# Designing a minibinder against dihydrofolate reductase

The target is dihydrofolate reductase from Alphaproteobacteria.

Target sequence: MTKVAIWCRHKGDNIIGIGPHIPWHVKSDFRRFRRITTGQALAAGQKTYESFPGRTLPDRRIFVLTPEENYEVSDPEKHFVVNDVRFFKDFEEDLYIVGGATIYKLFMTGGAKLMPEIVVDCVYDGELKAGLEGEPVTITSCVEVLNKNYRQISADYELDGITTRVLVRRGEFVDQSVLKHIVGAIEEGMD

Starting binder: DGFERVLRFLREGNSDSYPKAYRIQKQLRREAPDDPEARRAEALYWRSKAQFRGRELLREGAQ

Predicted starting complex, target first:
């Protein structure tokens, strides 16, 4: 089973949100995310889950990581509450970690059984939307772990102001079928 | 057989029975991905597993 982190961060400051908002709108970013994650199991924090339109994503199982024991999900057949990140240590399937900042940090610093084998690092090199309320939310600590412990295995894929690259954890066996799926999904969007 | 076997293993609810329940519900999903019973078996598995792991982890944290 393979753990994959996927994020899109602002170049330089590693902002992924301002308050509850994603401070850019890039359609190809969403399309790439959908191609990679459709049919997969996702780990998401409560606020990230609540940001999904209708609190769901079609054709995906969503594991909502939250301290609320009795948190109510919008689709009990496809969405499941998890109260402790250690639930995922021996997870039976490939797992896509999709945010937010606290969730990325829990996995990236959670030790060998939680640290993702693959990171899809998308970097937005544009202006942030003006007038958004809230504090910047960053993943700088995750980027530090990425730079220290991962090796880029893909080309840089540039589209619509976003540079996407795929990195693998040093010294780990990486499932080639999962890697091929991810790279293929990115390349499909370039054609 | 498959759905009732998943239910039986989930009722046993231990570290030996969860892997068996996982394999059976996964096979049901592969054979009939649109069958409501296969989807229900999967959902029951994940919900029961999350509750079981939650209890185990609380015990570990209490030591």
């Amino acid at each position: 089973m393979t753990k994959v982190a996927i994020w899109c961060r602002h170049k330089g400051d590693n902002i992924i949100g301002i308050g509850p908002h994603i401070p850019w709108h890039v359609k190809s970013d969403f399309r790439r995310f959908r191609r990679i994650t459709t049919g997969q199991a996702l780990a998401a924090g409560q606020k990230t889950y609540e940001s999904f339109p209708g609190r769901t994503l079609p054709d995906r199982r969503i594991f909502v990581l939250t301290p609320e024991e009795n948190y109510e999900v919008s689709d009990p057949e496809k969405h499941f509450v998890v109260n402790d990140v250690r639930f995922f240590k021996d997870f039976e399937e490939d797992l896509y970690i999709v945010g937010g900042a606290t969730i990325y940090k829990l996995f990236m610093t959670g030790g060998a059984k939680l640290m993702p084998e693959i990171v899809v690092d998308c970097v937005y090199d544009g202006e942030l939307k003006a007038g958004l309320e809230g504090e910047p939310v960053t993943i700088t600590s995750c980027v530090e772990v990425l730079n220290k412990n991962y090796r880029q295995i893909s080309a840089d894929y540039e589209l619509d102001g976003i540079t996407t690259r795929v990195l693998v954890r040093r010294g780990e066996f990486v499932d080639q079928s999962v890697l091929k799926h991810i790279v293929g999904a990115i390349e499909e969007g370039m054609d | 057989d498959g759905f009732e076997r998943v239910l039986r293993f989930l009722r046993e609810g231990n570290s030996d029975s969860y892997p068996k329940a996982y394999r059976i519900q996964k096979q049901l999903r592969r054979e009939a991905p649109d069958d409501p019973e296969a989807r229900r078996a999967e959902a029951l598995y994940w919900r029961s597993k999350a509750q079981f792991r939650g209890r185990e982890l609380l015990r570990e944290g209490a030591q």

Every structure and change in binding described here is a computational prediction rather than a measurement.

## E42I, R47N and K49Y

With E42I, R47N and K49Y, the binder is predicted to grip the target far worse than the starting design, our reference. In the reference, binder residues Glu42 and Lys49 form salt bridges with the target's Arg61 and Glu92, respectively. Lys49 also rests against target Phe87, and binder Arg47 hydrogen-bonds to the backbone of target Pro76. The variant cannot be placed reliably, plausibly because isoleucine and tyrosine cannot maintain those charge pairs.

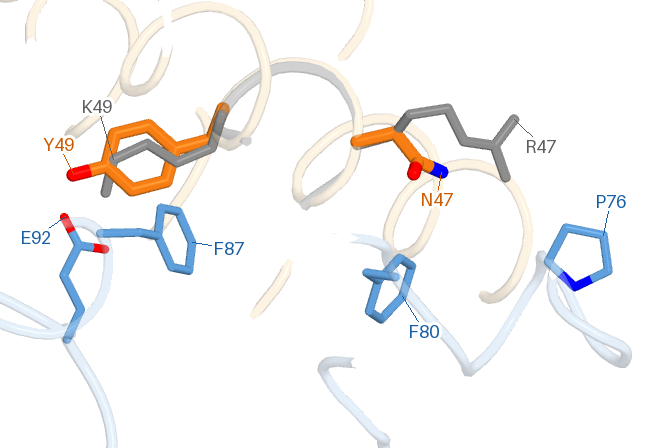
K49Y and R47N near target Pro76, Phe80, Phe87 and Glu92, with old side chains in gray, new ones in orange and target residues in blue. Here and below, any dashes link polar atoms that lie close in one sampled model; the discussion ignores those that don't recur across predictions.

## Y22M, E42R and Y45F

The sequence containing Y22M, E42R and Y45F is expected to bind much more loosely, and its position on the target is uncertain. In the reference, binder Tyr22 hydrogen-bonds to target Glu93 and the backbone of Glu92, while binder Tyr45 hydrogen-bonds to Glu92. Methionine and phenylalanine lack tyrosine's hydroxyl, and E42R reverses the charge facing target Arg61. Any of these could contribute.

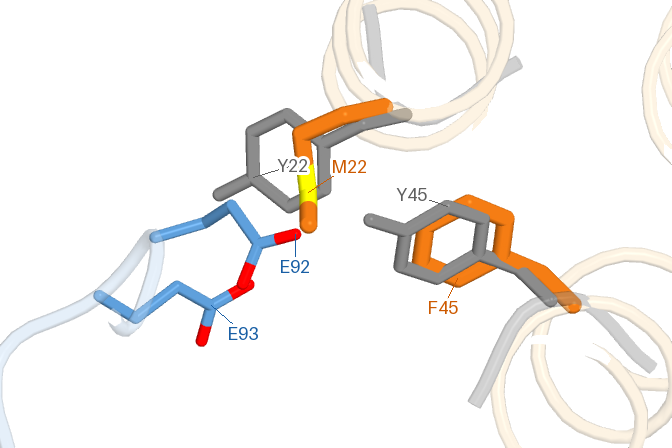
Y22M and Y45F beside target Glu92 and Glu93, with the variant laid onto the reference pose.

## E42R and Q51K

The E42R/Q51K variant's engagement with the target likely fades. The binder's new Arg42 lies against target Arg61, putting two positive charges where there was a salt bridge. Binder position 51 makes no lasting contact as glutamine or lysine, so the charge reversal is the likelier cause.

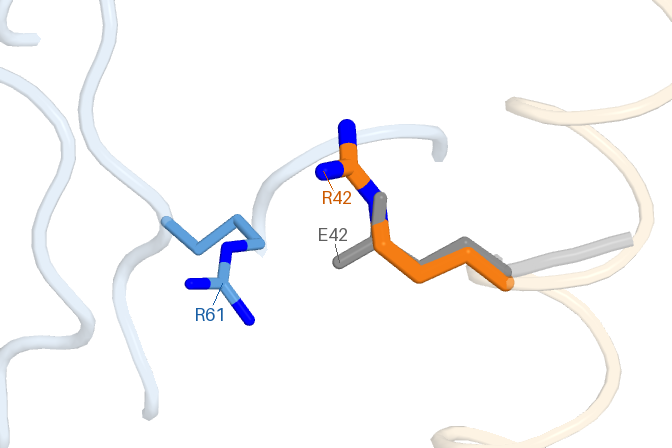
E42R beside target Arg61.

## R47K, R53L and L57I

Under R47K, R53L and L57I, predicted binding is essentially unaffected. Binder Leu53 rests on target Phe87 as arginine did, suggesting that nonpolar carbon is what serves here. Binder Ile57 keeps leucine's contacts with target Asp84 and Arg86.

Binder Lys47 loses the hydrogen bond to target Pro76, while binder Tyr45 and Lys49 settle against target Glu92, and binder Ala50 against Phe87. That bond may be dispensable, or the added packing may offset it. The reference stays.

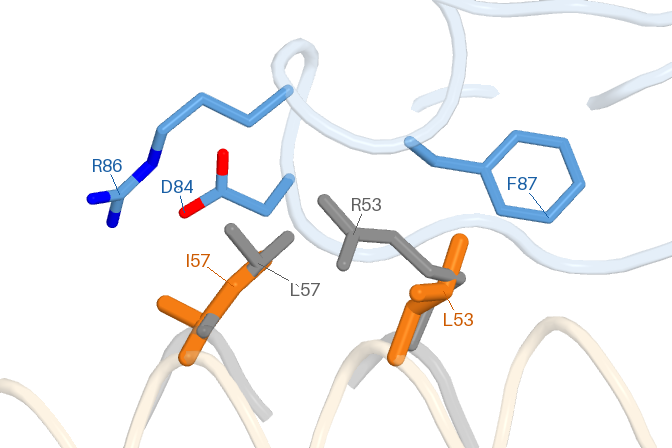
L57I and R53L near target Asp84, Arg86 and Phe87.

## G13D and P19A

G13D and P19A in the binder, compared with the reference, produce roughly equivalent predicted binding and are not kept. Position 13 is in a loop and position 19 in the second helix. Neither engages the target before or after substitution, which fits the outcome.

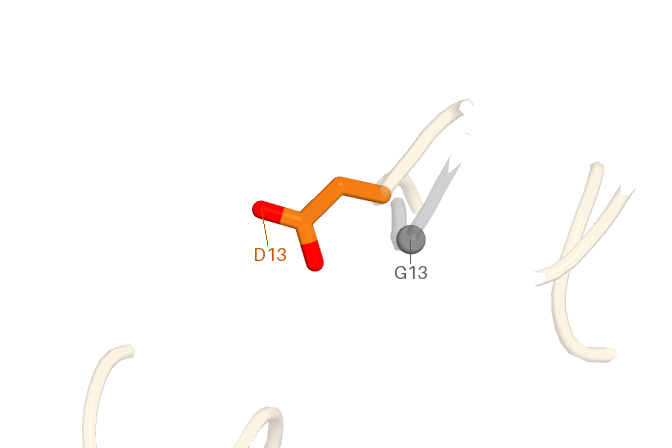
G13D, with no target residue close enough to draw.

## R47G and L57N

With R47G and L57N, the binder's modelled grip is worse. Binder Gly47 gives up the bond to target Pro76 and only grazes Phe80. The polar Asn57 still meets target Arg86 but loses Asp84. Binder Arg29 also loses its salt bridge to target Glu93, and new packing by binder Trp46 and Lys49 apparently fails to compensate.

Since the R47K design loses the Pro76 bond without net harm, other explanations seem likelier: glycine may loosen the third helix, or asparagine may cover the target less well than leucine.

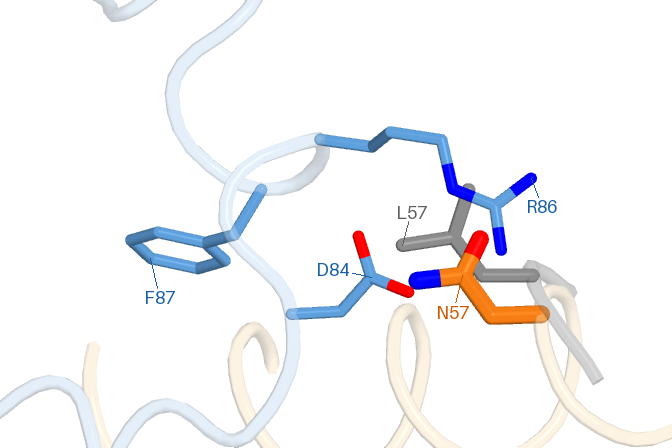
L57N near target Asp84, Arg86 and Phe87.

## N14T and A50P

The sequence containing N14T and A50P is predicted to bind more loosely. Binder position 14, in a loop, stays clear of the target. Ala50, in the third helix, lightly brushes target Val81 and Phe87, whereas Pro50 brushes only Phe87.

The binder shifts: its Arg53 leaves Phe87, while its Phe52 meets target Asp84 and its Tyr45 settles against Glu92. Proline lacks the backbone NH that a helix uses for hydrogen bonding, so it may distort this binding surface.

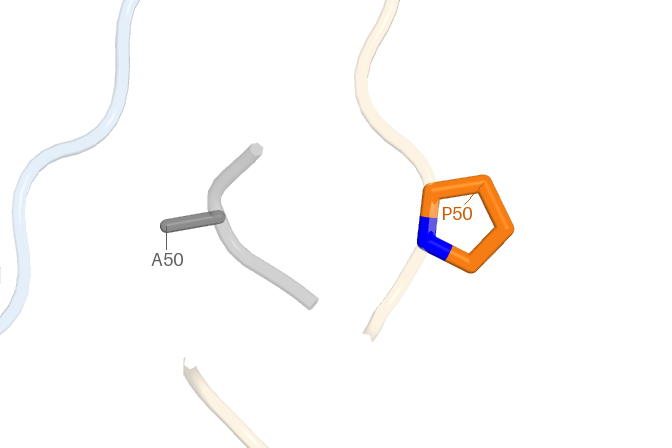
A50P, with the old binder laid onto the new pose and no target residue close enough to draw.

## Y22M, R47F and K49L

The Y22M/R47F/K49L variant's engagement likely fades sharply, and no dependable binding arrangement emerges. The substitutions remove the binder groups that hydrogen-bond to target Glu92, Glu93 and Pro76, along with the charge that pairs with Glu92. Nonpolar replacements probably suit these acidic loop residues poorly, though the individual effects cannot be separated.

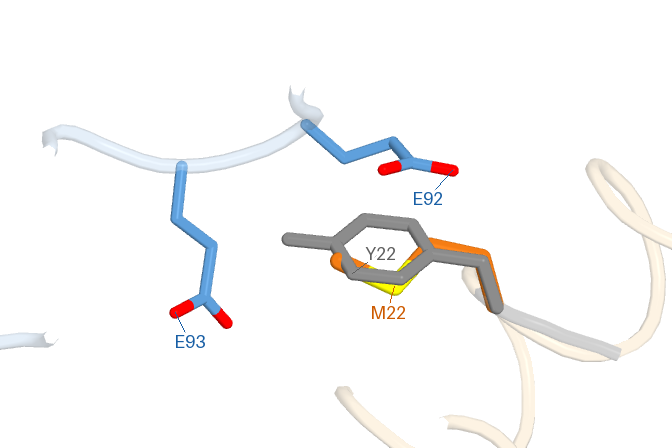
Y22M beside target Glu92 and Glu93.

## D1S, N14T and E37K

Under D1S, N14T and E37K, computed binding is better, and this design becomes the reference. None of these binder positions holds a contact with the target, before or after. Elsewhere, binder Lys26 takes over from Arg29 as the salt-bridge partner of target Glu93, and inherits its closeness to the like-charged target Arg61.

That exchange does not clearly explain the gain. The binder's more positive overall charge might help near the target's glutamates, but no single substitution can be credited.

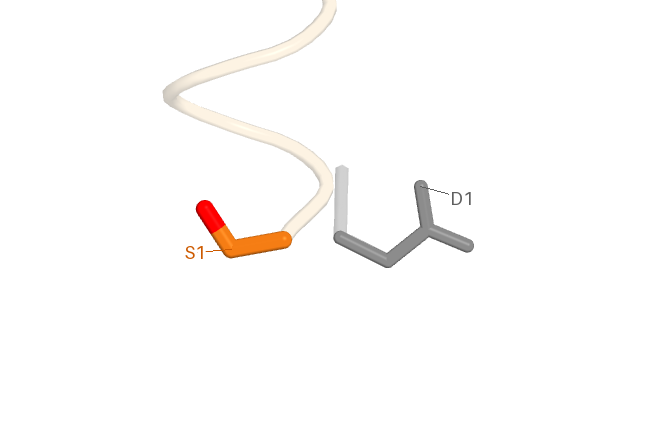
D1S, with no target residue close enough to draw.

## W46Y and A50G

W46Y and A50G in the binder produce far looser predicted binding than the new reference, with no trustworthy placement. In the reference, binder Trp46 nestles among target Phe63, Phe80, Phe87 and Phe91, and also reaches Arg61, Glu92 and Glu93. Tyrosine's smaller ring may fill this largely aromatic patch poorly. Glycine at binder position 50 also removes the methyl group near target Val81 and Phe87, and may weaken the helix.

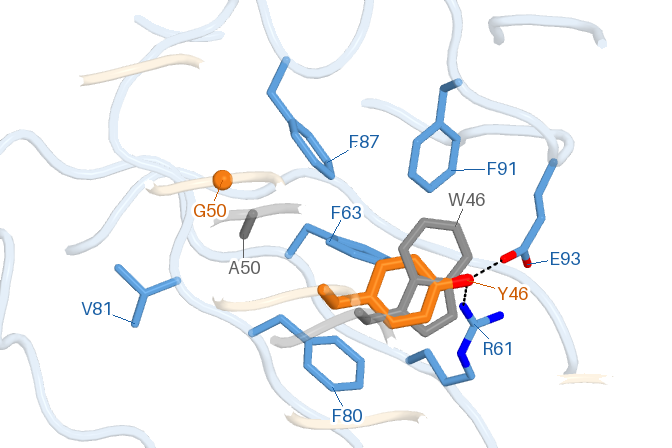
W46Y and A50G near target Phe63, Phe80, Val81, Phe87 and Phe91.

## D16E and R40A

With D16E and R40A, the binder is expected to grip the target about the same. Neither position, one in a loop and one in the third helix, engages the target in either form. Binder Tyr45 gains some packing against target Glu92 without evident benefit, and the reference is unchanged.

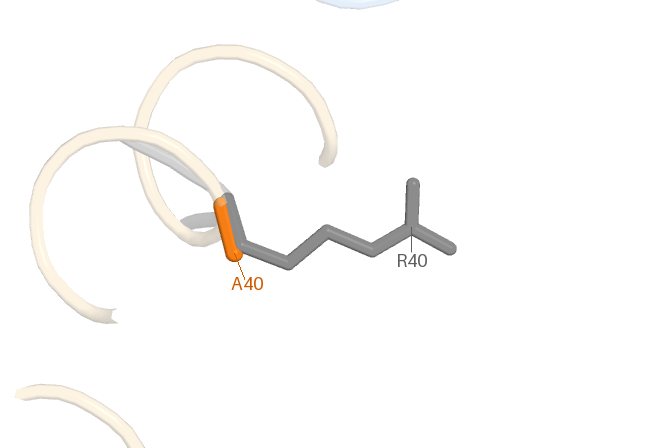
R40A, with no target residue close enough to draw.

## K26G and A50S

The sequence containing K26G and A50S binds much more loosely in the prediction. Binder Gly26 loses the salt bridge to target Glu93, but binder Arg29 resumes it. Binder Ser50 adds a hydrogen bond to the backbone of target Val81, and Tyr45 settles against target Glu92.

These contacts do not explain so large a drop. Glycine may destabilize the second helix, or a hydroxyl may be costly to bury beside target Phe87. An added hydrogen bond does not guarantee a gain.

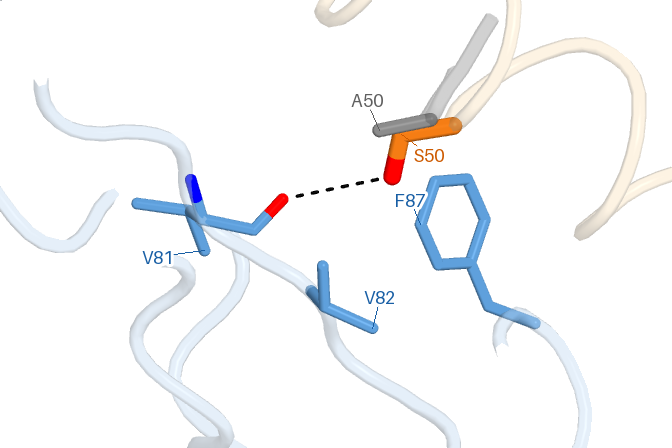
A50S near target Val81, Val82 and Phe87.

## E42S and W46Y

The E42S/W46Y variant's engagement likely falls away steeply, leaving its placement unresolved. Binder Ser42 has no charge to pair with target Arg61, and Tyr46 offers the phenylalanine patch less surface than tryptophan. Both designs containing W46Y fare badly, which points toward a need for tryptophan, although each carries a second substitution.

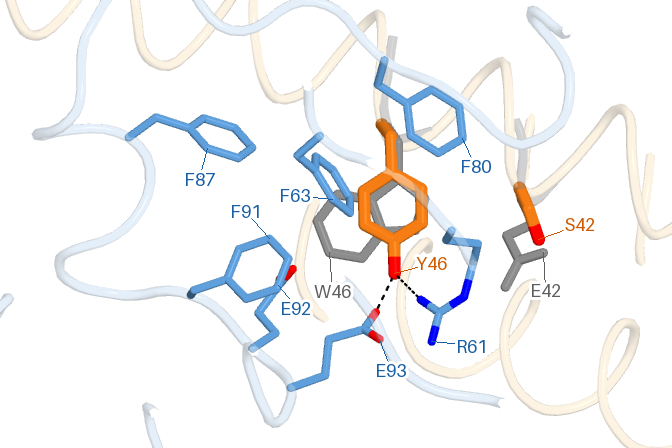
W46Y and E42S near target Arg61, Phe63, Phe80, Phe91 and Glu93.

## K26S, Y45R and L57Y

Under K26S, Y45R and L57Y, predicted binding is far worse, with no reliable structure for the complex. The binder loses the lysine that pairs with target Glu93 and the tyrosine that hydrogen-bonds to Glu92. Arginine could in principle pair with Glu92, but may have the wrong reach. Binder Tyr57 might also be too bulky for leucine's place against target Asp84 and Arg86.

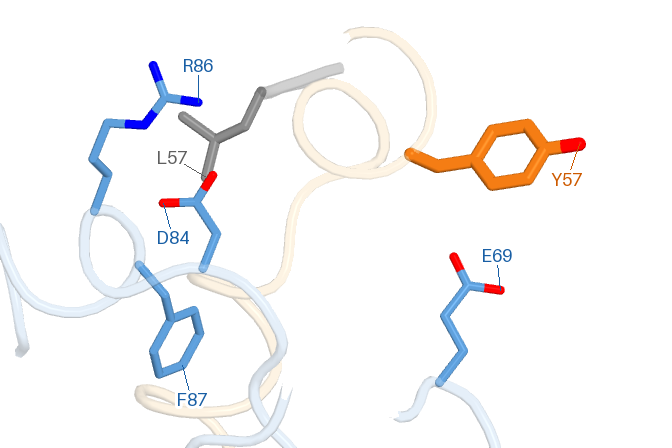
L57Y near target Glu69, Asp84, Arg86 and Phe87, with the variant laid onto the reference pose.

## K26R, Y45E and R47E

K26R, Y45E and R47E in the binder produce much looser modelled binding than the reference, and no convincing pose. K26R preserves the charge facing target Glu93. Y45E, however, replaces a hydrogen-bond donor to target Glu92 with a like charge. Binder Arg47 only skims target Pro76 and Phe80 in this reference, but a glutamate there could lie near target Glu77. Repulsion is a plausible explanation.

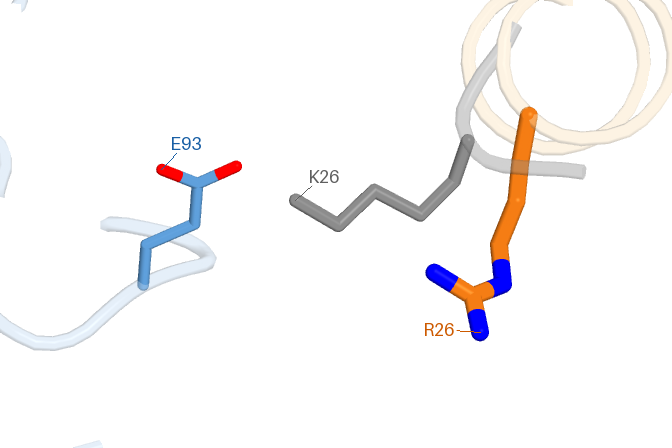
K26R beside target Glu93, with the variant laid onto the reference pose.

## R30E and G61D

With R30E and G61D, the binder is predicted to grip the target better, and both substitutions are kept. Binder Gly61 has no lasting contact, whereas Asp61 forms a salt bridge with target Arg86, despite lying near the like-charged target Asp84. Binder position 30 stays out of contact.

Binder Tyr22 also regains its bond to the backbone of target Glu92, and binder Arg29 replaces Lys26 at target Glu93. The new bridge to Arg86 is an appealing explanation, though G61D is not tested alone.

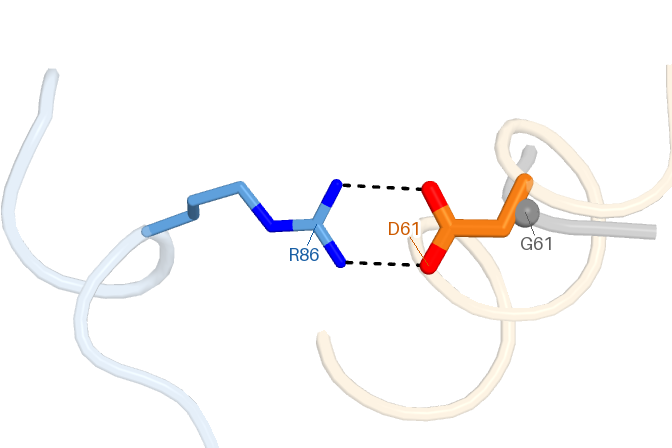
G61D beside target Arg86.

## What this target wants from a binder

The best design carries D1S, N14T, R30E, E37K and G61D. Its predicted binding is far better than the start's, and its interface is modelled with confidence.

Final binder: SGFERVLRFLREGTSDSYPKAYRIQKQLREEAPDDPKARRAEALYWRSKAQFRGRELLREDAQ

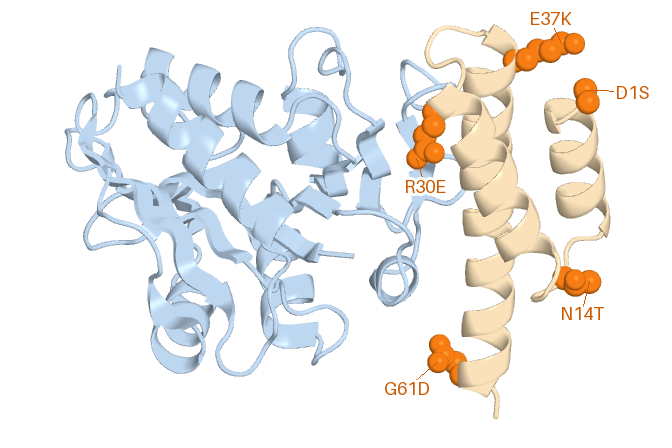
The whole final complex, with the target in pale blue, the binder in pale orange and side chains that differ from the start as orange spheres.

The predictions favor a large aromatic residue, Trp46, at the center of the binder's interface, against target Phe63, Phe80 and Phe91. Nearby, small Ala43 fits against target Glu77 and Phe80, and alanine appears to suit position 50. Binder position 53 tolerates arginine or leucine against target Phe87, and position 57 leucine or isoleucine against Asp84 and Arg86.

Around this center, they favor complementary polar groups. Target Glu92 and Glu93 are served by the hydroxyls of binder Tyr22 and Tyr45 and the positive charges of Lys49 and either Arg29 or Lys26. Target Arg61 pairs with binder Glu42, and target Arg86 with binder Asp61. Binder position 47 accepts arginine or lysine.

Because the substitutions come in groups, the cautions are inferences. The predictions discourage shrinking Trp46, removing the polar partners of the target's glutamates, placing a positive charge at 42 or a negative one at 45, and introducing glycine or proline into the helices at the interface.